Edits at an antibody interface with a DUF4440 domain protein

Target, a DUF4440 domain-containing protein from Segetibacter: MRDKILIMLLMVSSISVNAQTFSVEERKVNEVIIKMFDGIAELDFSKISKNATKDMIVLESGAIWNLDSLTARLAPLKKTDFKRTNKLDFIKTEVKANTAWVYYNNTAEMLINGKPRNANWLESAVLVKEGNDWKIKLLHSTTVKPNK

Starting antibody, heavy chain variable domain (VH) and light chain variable domain (VL): VH: DVQLQESGPSLVKPSQTLSLTCSVTGDSITSNVVSWIRKFPGNRLEYMGYVISPDNTKYNPSLKSRISITRDTSKNQYYLDLNSVTTEDTATYYCANGDEVYWGQGTLVTVSA VL: DIVLTQSPATLSVTPGNSVSLSCRASQSLLVLLHWYQQKSHESPRLLIKFGSTLESGIPSRFSGSGSGTDFTLSINSVETEDFGMYFCQQDATKIDTFGGGTKLEIK

Computed backbone of the complex, before any changes:
């Protein structure tokens, strides 16, 4: 009871503090991560590629993925009953020159061929600035047991 | 192996509905998806659409107002209906499985007055 | 929509020689491009998926390369059975599109 009440109060404070906590540049970095996961959920490969470096690496569940293997794995989902939503909770974003690093909670609710799946991750990302655009160079996910 | 075969009329008059059936036989394993593709005179291919489930179809936007793709899982048949045809719809019509490894032999449909 | 431009439109080759066919996309596809062969009076046959992955049962003289906007299908030591049409297909949108094709013919 007390822990859930504290979590609810922090969520309300996070909404208000989130608007005040991140600088303009930090929000640009966070937006790139949001757009990456929006691209994944929508199977919008233009959005995925625009928010990633060509050599982006994803570390997930003991495996190393590149953009090509991620794309080849995602594309067949368009011919399935697939739905995905992600809720990102940014904990901290740091920017130094043309490099940024960020960590966040990521909760996904999915429907894959009619079967529900849920996942929780604690993730970090490294981004680099190419021209005026931030792009994800490295994503690292650790699986979090469902929060009950 | 999966085998697909298109069937239907070879001649359709303008303004009528073109109706084709794709019958699927053989090892009925993996794909519940059948796609429709057509090849125009001059070798241009056009992806028409597919059905995943009764509530989930995907149609080429250029055909969306005229096309319907449905299925009867009890007969392993998939149906293409194209309304209000014109001579521009003259083509060879193919059905293919979801990963487009297996294709039917194609059926030529001519739209002519 | 994504436009795929194949070149050349026609390619004449003597059996035993090697060829390369080009497919260029109007926007990045990552690796979501596939190659098909279609011989006269036959259905399309999948050769290469995801830019470079050879489909099962396809001879190893076929190979694919490229990602993003520029893709190449290569045939080493063309055989008489290889003559016909070659199409690229993009898989990056809800509804796929095809290139205009390259006709491979005997020189």
């Amino acid at each position: 009871m007390r822990d859930k009440i504290l979590i609810m109060l922090l969520m309300v404070s996070s909404i208000s503090v989130n608007a005040q906590t991140f600088s303009v540049e930090e929000r640009k970095v966070n937006e790139v991560i949001i757009k990456m996961f929006d691209g994944i959920a929508e199977l919008d490969f233009s959005k995925i590629s625009k928010n990633a470096t060509k050599d982006m690496i994803v570390l997930e569940s003991g495996a190393i993925w590149n953009l090509d293997s991620l794309t080849a794995r995602l594309a067949p989902l368009k011919k399935t009953d697939f739905k995905r939503t992600n809720k990102l909770d940014f904990i901290k974003t740091e920017v130094k020159a043309n490099t940024a690093w960020v960590y966040y909670n990521n909760t996904a609710e999915m429907l894959i061929n009619g079967k529900p799946r849920n996942a929780n991750w604690l993730e970090s990302a490294v981004l680099v600035k190419e021209g005026n655009d931030w792009k994800i160079k490295l994503l690292h996910s650790t699986t979090v047991k469902p929060n009950k | 192996d999966v085998q697909l075969q298109e069937s239907g009329p070879s001649l359709v008059k303008p303004s009528q509905t073109l109706s084709l059936t794709c019958s699927v036989t053989g090892d009925s394993i993996t794909s519940n998806v059948v796609s429709w593709i057509r090849k125009f005179p001059g070798n241009r291919l056009e992806y028409m659409g597919y059905v995943i489930s009764p509530d989930n179809t995907k149609y080429n936007p250029s055909l969306k107002s005229r096309i319907s793709i449905t299925r009867d899982t009890s007969k392993n048949q998939y149906y293409l209906d194209l309304n209000s045809v014109t001579t521009e719809d003259t083509a060879t019509y193919y059905c293919a499985n979801g990963d487009e490894v297996y294709w039917g032999q194609g059926t030529l449909v001519t739209v002519s007055a | 929509d994504i436009v795929l431009t194949q070149s050349p439109a026609t390619l004449s080759v003597t059996p035993g020689n090697s060829v390369s066919l080009s497919c260029r996309a109007s926007q990045s596809l990552l690796v979501l491009l596939h190659w098909y062969q279609q011989k006269s009076h036959e259905s399309p046959r999948l050769l290469i998926k995801f830019g470079s992955t050879l489909e099962s049962g396809i001879p190893s003289r076929f190979s694919g390369s490229g990602s993003g906007t520029d893709f190449t299908l290569s045939i080493n030591s063309v055989e008489t059975e290889d003559f016909g049409m070659y199409f690229c297909q993009q898989d990056a949108t809800k509804i796929d599109t095809f290139g205009g094709g390259t006709k491979l013919e005997i020189k």

Residues are numbered sequentially along each chain, so the numbers may differ from standard antibody schemes. The structures and the verdicts on binding here are all computed; nothing has been measured, and whether any of these antibodies really binds is unknown.

The modelled site on the target is mostly helical and has two characters. One part is nonpolar or mildly polar: target Phe45, Ser49, Leu67, Thr71, Ala72 and Ala75. VL covers it, with Leu30 and Leu32 of CDR-L1 and Phe50 of CDR-L2. The other part is charged, centred on target Lys78 and Lys79, with Asp81 close by. VH meets Lys79 with Val33, Tyr47, Tyr50, Ile52, Gly98 and Glu100, while VL Asp91 and Asp96 form salt bridges with Lys78. VH Asn56 hydrogen-bonds to target Asp81.

Each mutant below changes the working design, meaning the best design so far, and is compared with it.

What happens if VL Leu32, in CDR-L1, becomes lysine, L32K?

Prediction: the effect is strongly negative, and the working design stays unchanged. Leu32 lies against target Phe45, Thr71 and Ala75. With lysine there, the model no longer places the antibody reliably, so there are no new contacts to read. A likely reason is that a charged side chain is poorly suited to such a nonpolar surface.

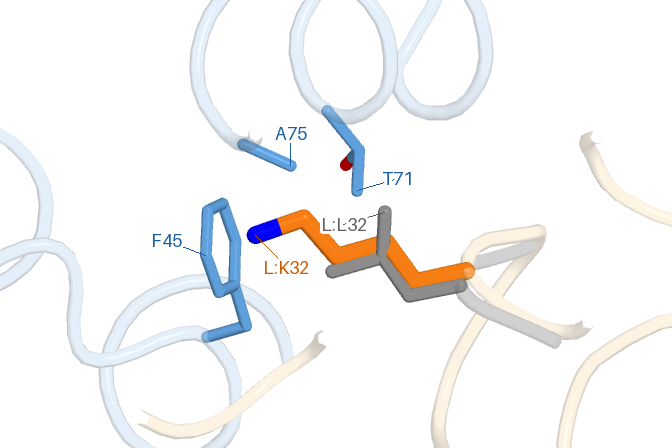
VL L32K, laid onto the earlier design's pose, with the old side chain in gray, the new one in orange and target Phe45, Thr71 and Ala75 in blue. Dashes in these pictures mark polar contacts in a single prediction; only those that persist from model to model count as bonds in the text.

What if the same VL Leu32 becomes isoleucine, L32I?

Prediction: this edit is damaging, though less drastically than a large loss, and it is not kept. Isoleucine still touches target Phe45 and Thr71 but loses Ala75, and nearby VL Phe50 loses Ala72. New hydrogen bonds from VL Gln27 to Ser46 and VL Ser28 to Ser49 do not make up for this in the prediction. Isoleucine is as greasy as leucine but branches differently, so shape is probably what matters.

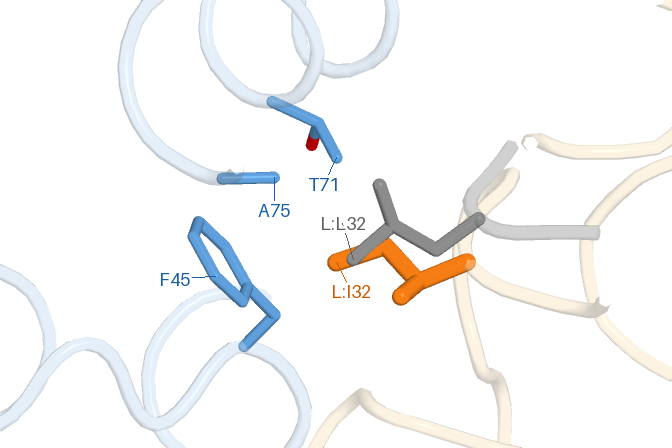
VL L32I beside target Phe45, Thr71 and Ala75.

How does the interface respond when VL Ala92, in CDR-L3, becomes valine, A92V?

Prediction: the edit is advantageous, and valine joins the working design. Ala92 only grazes target Leu43 and Phe45; Val92 makes similarly light contact with Phe45 and Lys78. VL Leu30 loses its contact with Leu67, so the contact changes alone do not explain the gain. One plausible contribution is the larger nonpolar side chain offered near Phe45.

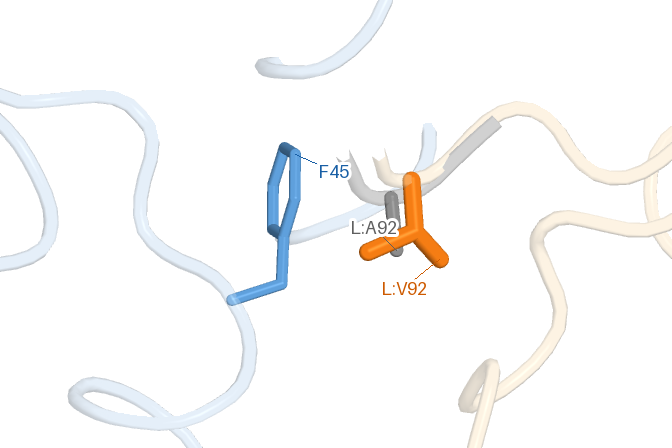
VL A92V beside target Phe45.

What do two edits do together: S53A in VH CDR-H2 and V31A in VL CDR-L1?

Prediction: the pair is advantageous, and both edits are carried forward. VH Ser53 had only a glancing contact with target Asp81, and Ala53 has no lasting one. VL Ala31 still rests against Asp68, as Val31 did. Elsewhere, VH Ser35 gains a hydrogen bond to Lys79, and VL Leu30 regains Leu67. Perhaps the smaller side chains let the loops settle a little better, but neither edit was tried alone, so the credit cannot be divided.

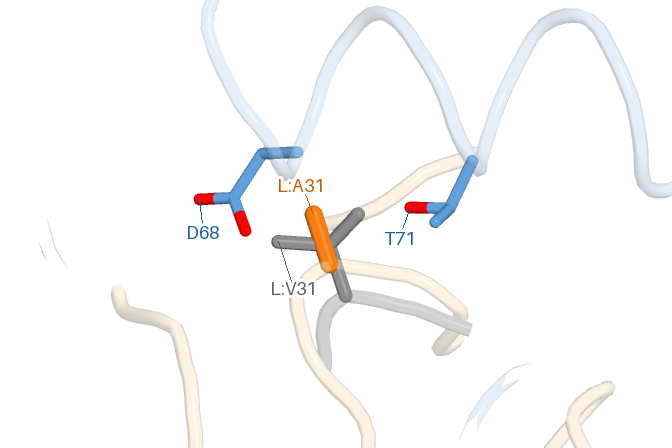
VL V31A beside target Asp68 and Thr71.

What if VL Phe50, in CDR-L2, becomes tyrosine while VL Val92, in CDR-L3, becomes glutamine, F50Y with V92Q?

Prediction: the combination is severely damaging, and the working design keeps Phe50 and Val92. Tyr50 still sits on target Ala72, and Gln92 keeps Phe45 while adding a hydrogen bond to Ser46. The losses lie elsewhere: VL Asp91 no longer forms its salt bridge with Lys78, VL Ser67 drops its hydrogen bond to Asp68, and VL Leu32 leaves Ala72. Both edits add polarity beside nonpolar target residues, a plausible cost, but the pair does not show which edit matters more.

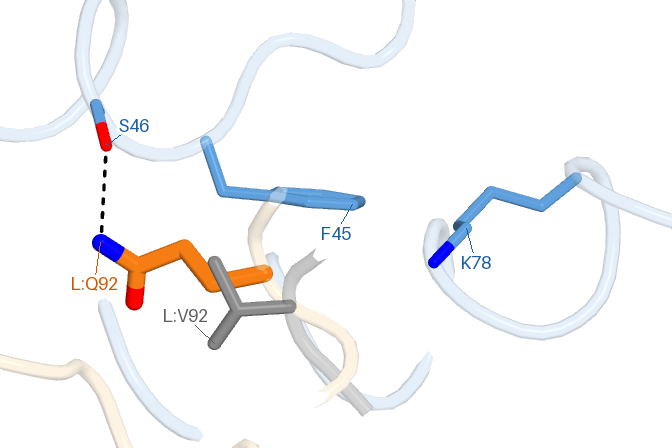
VL V92Q beside target Phe45, Ser46 and Lys78.

And if VL Leu32 becomes isoleucine while VL Phe50 becomes leucine, L32I with F50L?

Prediction: the effect is strongly negative, so neither edit is kept. Ile32 holds on to target Phe45, Thr71 and Ala75 but loses Ala72, which Leu50 still touches. The whole modelled pose shifts, and VH Ser35 loses its hydrogen bond to Lys79. Leucine is smaller than phenylalanine and has no aromatic ring, so it may fill the space less well. L32I was already unfavorable by itself in the earlier background; the share owed to F50L is unknown.

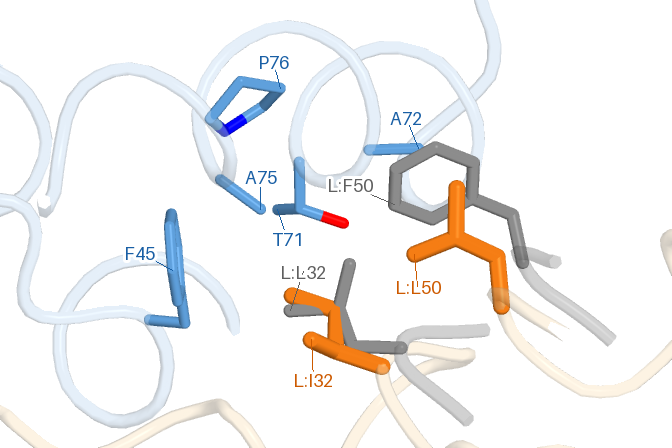
VL L32I and F50L beside target Phe45, Thr71, Ala72, Ala75 and Pro76.

Turning to VH, what if Val33, in CDR-H1, becomes aspartate, V33D?

Prediction: the edit is severely damaging, and valine stays. Val33 rests against target Lys79. An acid facing a lysine sounds attractive on paper, yet the model finds no dependable placement for this mutant. No contacts are left to explain the result; one possibility is that this spot favors a nonpolar side chain over a charged one, whatever its sign.

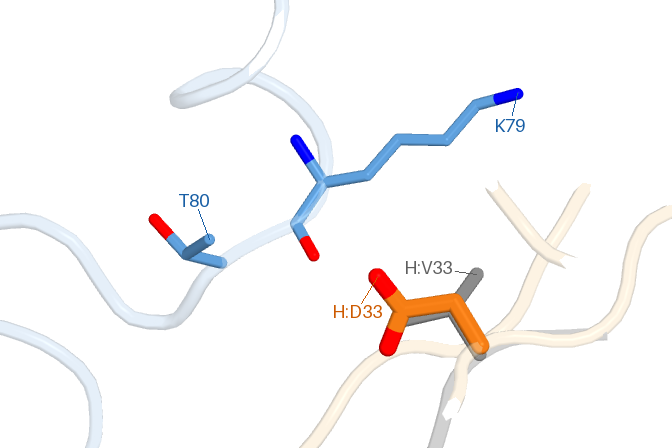
VH V33D, laid onto the earlier design's pose, beside target Lys79 and Thr80.

What does lysine do at VH Ser35, also in CDR-H1, in the edit S35K?

Prediction: a large negative effect, and serine is retained. Ser35 hydrogen-bonds to target Lys79. Lys35 instead brings a second positive charge close to that lysine, and two neighboring attachments disappear: the hydrogen bond from VH Tyr47 and the salt bridge from VH Glu100, both to Lys79. Repulsion between like charges is the likely cause.

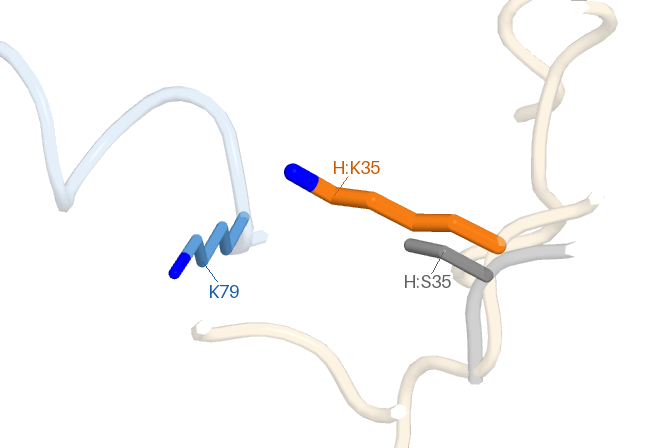
VH S35K beside target Lys79.

What if VH Gly98, in CDR-H3, becomes arginine, G98R?

Prediction: the effect is negative, and the working design keeps glycine. Gly98 uses its backbone to hydrogen-bond to target Lys79. Arg98 preserves that bond and also lays its side chain against Lys79, while VL Val92 loses Phe45. More contact is not better contact here, probably because arginine and lysine are both positively charged.

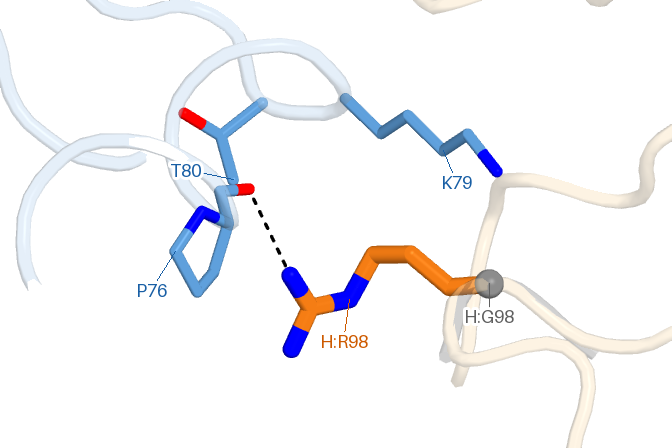
VH G98R beside target Pro76, Lys79 and Thr80.

Back at VL Leu32, what if the side chain becomes tryptophan, L32W?

Prediction: this edit is severely damaging, and leucine stays. Leu32 now touches target Phe45, Thr71, Ala72 and Ala75. Tryptophan is also largely nonpolar, but the model cannot settle on a trustworthy pose with it. Its bulk is the likely problem.

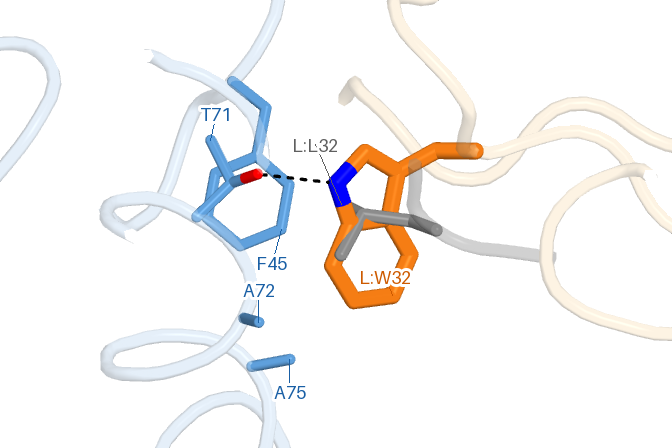
VL L32W beside target Phe45, Thr71, Ala72 and Ala75.

What if two CDR-H1 residues of VH change at once, Val33 to arginine and Ser35 to histidine, V33R with S35H?

Prediction: the pair is strongly unfavorable, and neither edit is adopted. Val33 lies against target Lys79 and Ser35 hydrogen-bonds to it; in the mutant, neither position has a reliable modelled contact. Arginine's positive charge so near Lys79 is a reasonable suspect, but histidine's part cannot be separated from it.

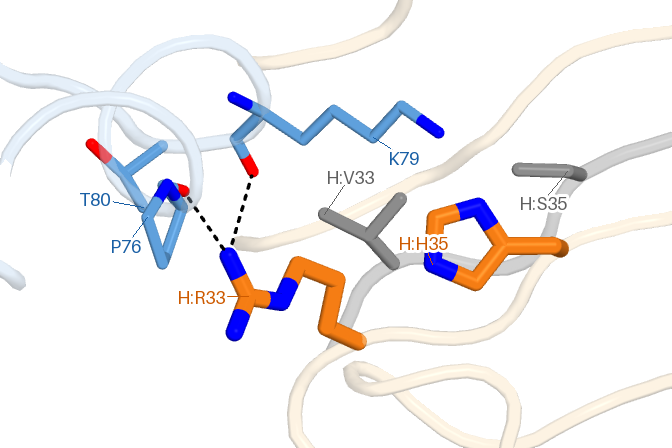
VH V33R and S35H beside target Pro76, Lys79 and Thr80.

What happens when VL Val92, in CDR-L3, becomes tyrosine, V92Y?

Prediction: the edit is advantageous, and Tyr92 enters the working design. Val92 touches target Phe45; Tyr92 keeps that contact, reaches Ser46 and adds a side-chain hydrogen bond to the backbone of Phe45. VL Ala31 gains a backbone hydrogen bond to Asp68, and VL Phe50 reaches Ala75. There are losses too: VH Ser35 gives up its hydrogen bond to Lys79, VH Ile52 leaves Lys79, and VL Leu30 leaves Ser49. Tyrosine probably suits this spot because it combines an aromatic ring with a polar hydroxyl.

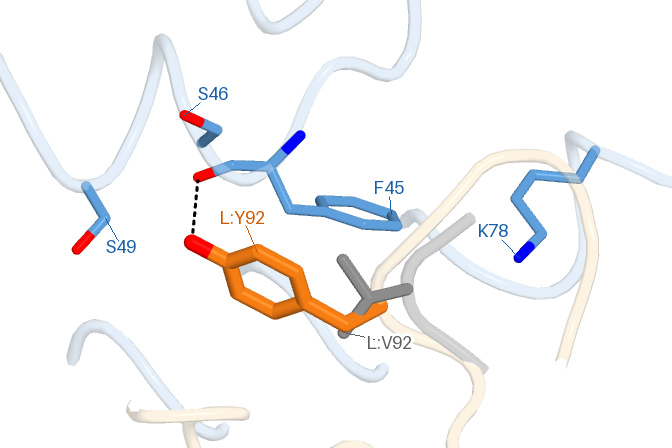
VL V92Y beside target Phe45, Ser46, Ser49 and Lys78.

What do P54L in VH CDR-H2 and L30F in VL CDR-L1 do together?

Prediction: the pair is tolerated, with no clear change either way, so the working design stays as it is. VH Pro54 has no lasting target contact, and Leu54 merely skims Asp81. VL Leu30 touches Leu67 and Thr71; Phe30 adds Ser49 and Asp68. VH Ile52 regains Lys79, while VL Phe50 loses Ala75. Phenylalanine is still nonpolar, which may be why the broader contact does no harm, although the two edits could also be offsetting each other.

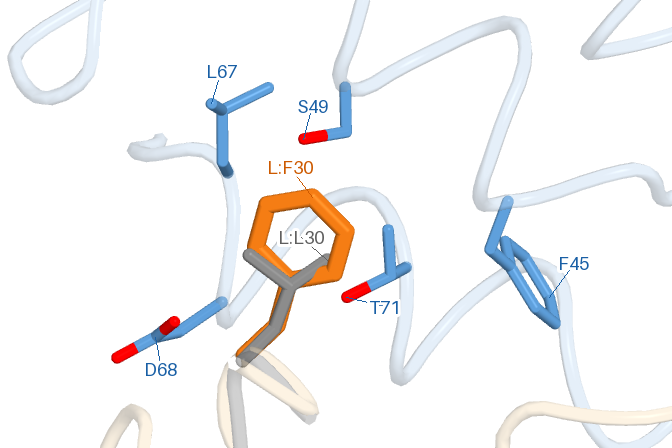
VL L30F beside target Phe45, Ser49, Leu67, Asp68 and Thr71.

What if VH Ile52, in CDR-H2, becomes threonine, I52T?

Prediction: the edit is about neutral, and isoleucine is kept. Ile52 touches target Thr80 and Asp81, whereas Thr52 touches Lys79 and Thr80. VH Tyr47 now contacts Lys79, and VL Asp96 gains a salt bridge with it, but the Gly98 backbone hydrogen bond to Lys79 and the Phe50 contact with Ala75 are lost. These gains and losses plausibly cancel.

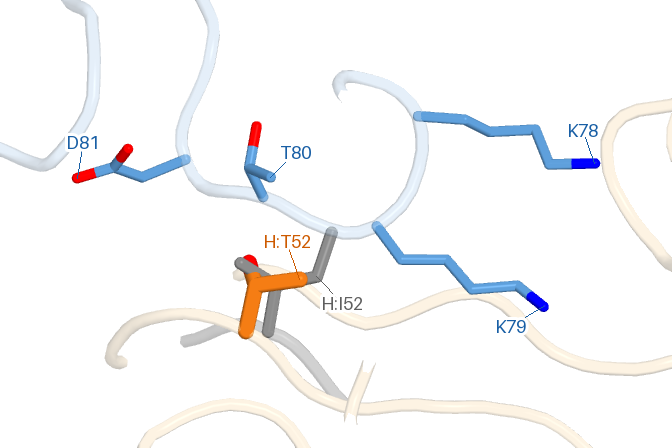
VH I52T beside target Lys78, Lys79, Thr80 and Asp81.

What if VL Leu30, in CDR-L1, becomes aspartate, L30D?

Prediction: the effect is negative, and leucine remains. Asp30 keeps target Leu67 and Thr71 and gains a hydrogen bond to Thr71, but it also sits near Asp68, another negative charge. VL Tyr92 picks up a hydrogen bond to Ser49, while VL Ala31 loses its backbone hydrogen bond to Asp68 and Phe50 loses Ala75. Repulsion between the two acids probably outweighs the added bonds.

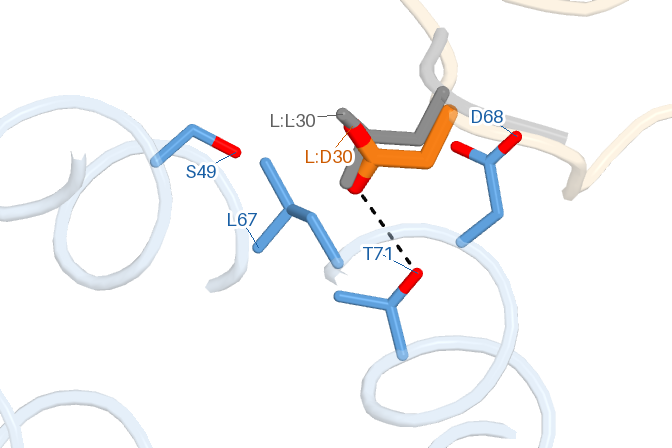
VL L30D beside target Ser49, Leu67, Asp68 and Thr71.

The best design overall is therefore the V92Y mutant. It differs from the starting antibody by S53A in VH and by V31A and A92Y in VL, the last reached by way of valine. It is predicted to bind far better than the start.

Final antibody, VH and VL: VH: DVQLQESGPSLVKPSQTLSLTCSVTGDSITSNVVSWIRKFPGNRLEYMGYVIAPDNTKYNPSLKSRISITRDTSKNQYYLDLNSVTTEDTATYYCANGDEVYWGQGTLVTVSA VL: DIVLTQSPATLSVTPGNSVSLSCRASQSLLALLHWYQQKSHESPRLLIKFGSTLESGIPSRFSGSGSGTDFTLSINSVETEDFGMYFCQQDYTKIDTFGGGTKLEIK

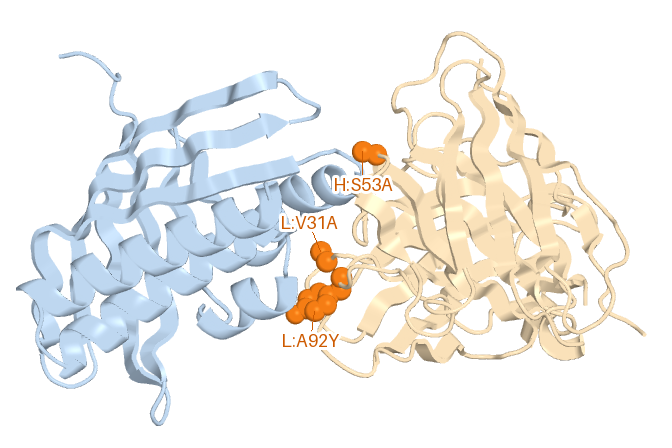
The whole final complex, with the target in pale blue, the binder in pale orange and the side chains that differ from the start as orange spheres.

What does this target want from a binder? On the nonpolar side, the predictions favor leucine at VL 32, where lysine, isoleucine and tryptophan all do worse. VL 30 also favors a nonpolar side chain: aspartate is unfavorable, while phenylalanine is tolerated alongside P54L. VL 92 favors tyrosine, which can both cover Phe45 and hydrogen-bond to its backbone. Phe50 looks worth keeping, but its replacements were tried only in pairs.

On the lysine side, the predictions favor keeping valine at VH 33 and a small, uncharged residue at VH 35 and 98. Avoid adding positive charge near Lys79, and do not assume that any acid placed there will help, as V33D shows. The acids already paired with the lysines, VH Glu100 and VL Asp91 and Asp96, fit the charge pattern and seem sensible to keep, though none was itself varied. VH 52 is more forgiving, accepting isoleucine or threonine. Small residues at VH 53 and VL 31 are favored as a pair, with their separate effects still unresolved.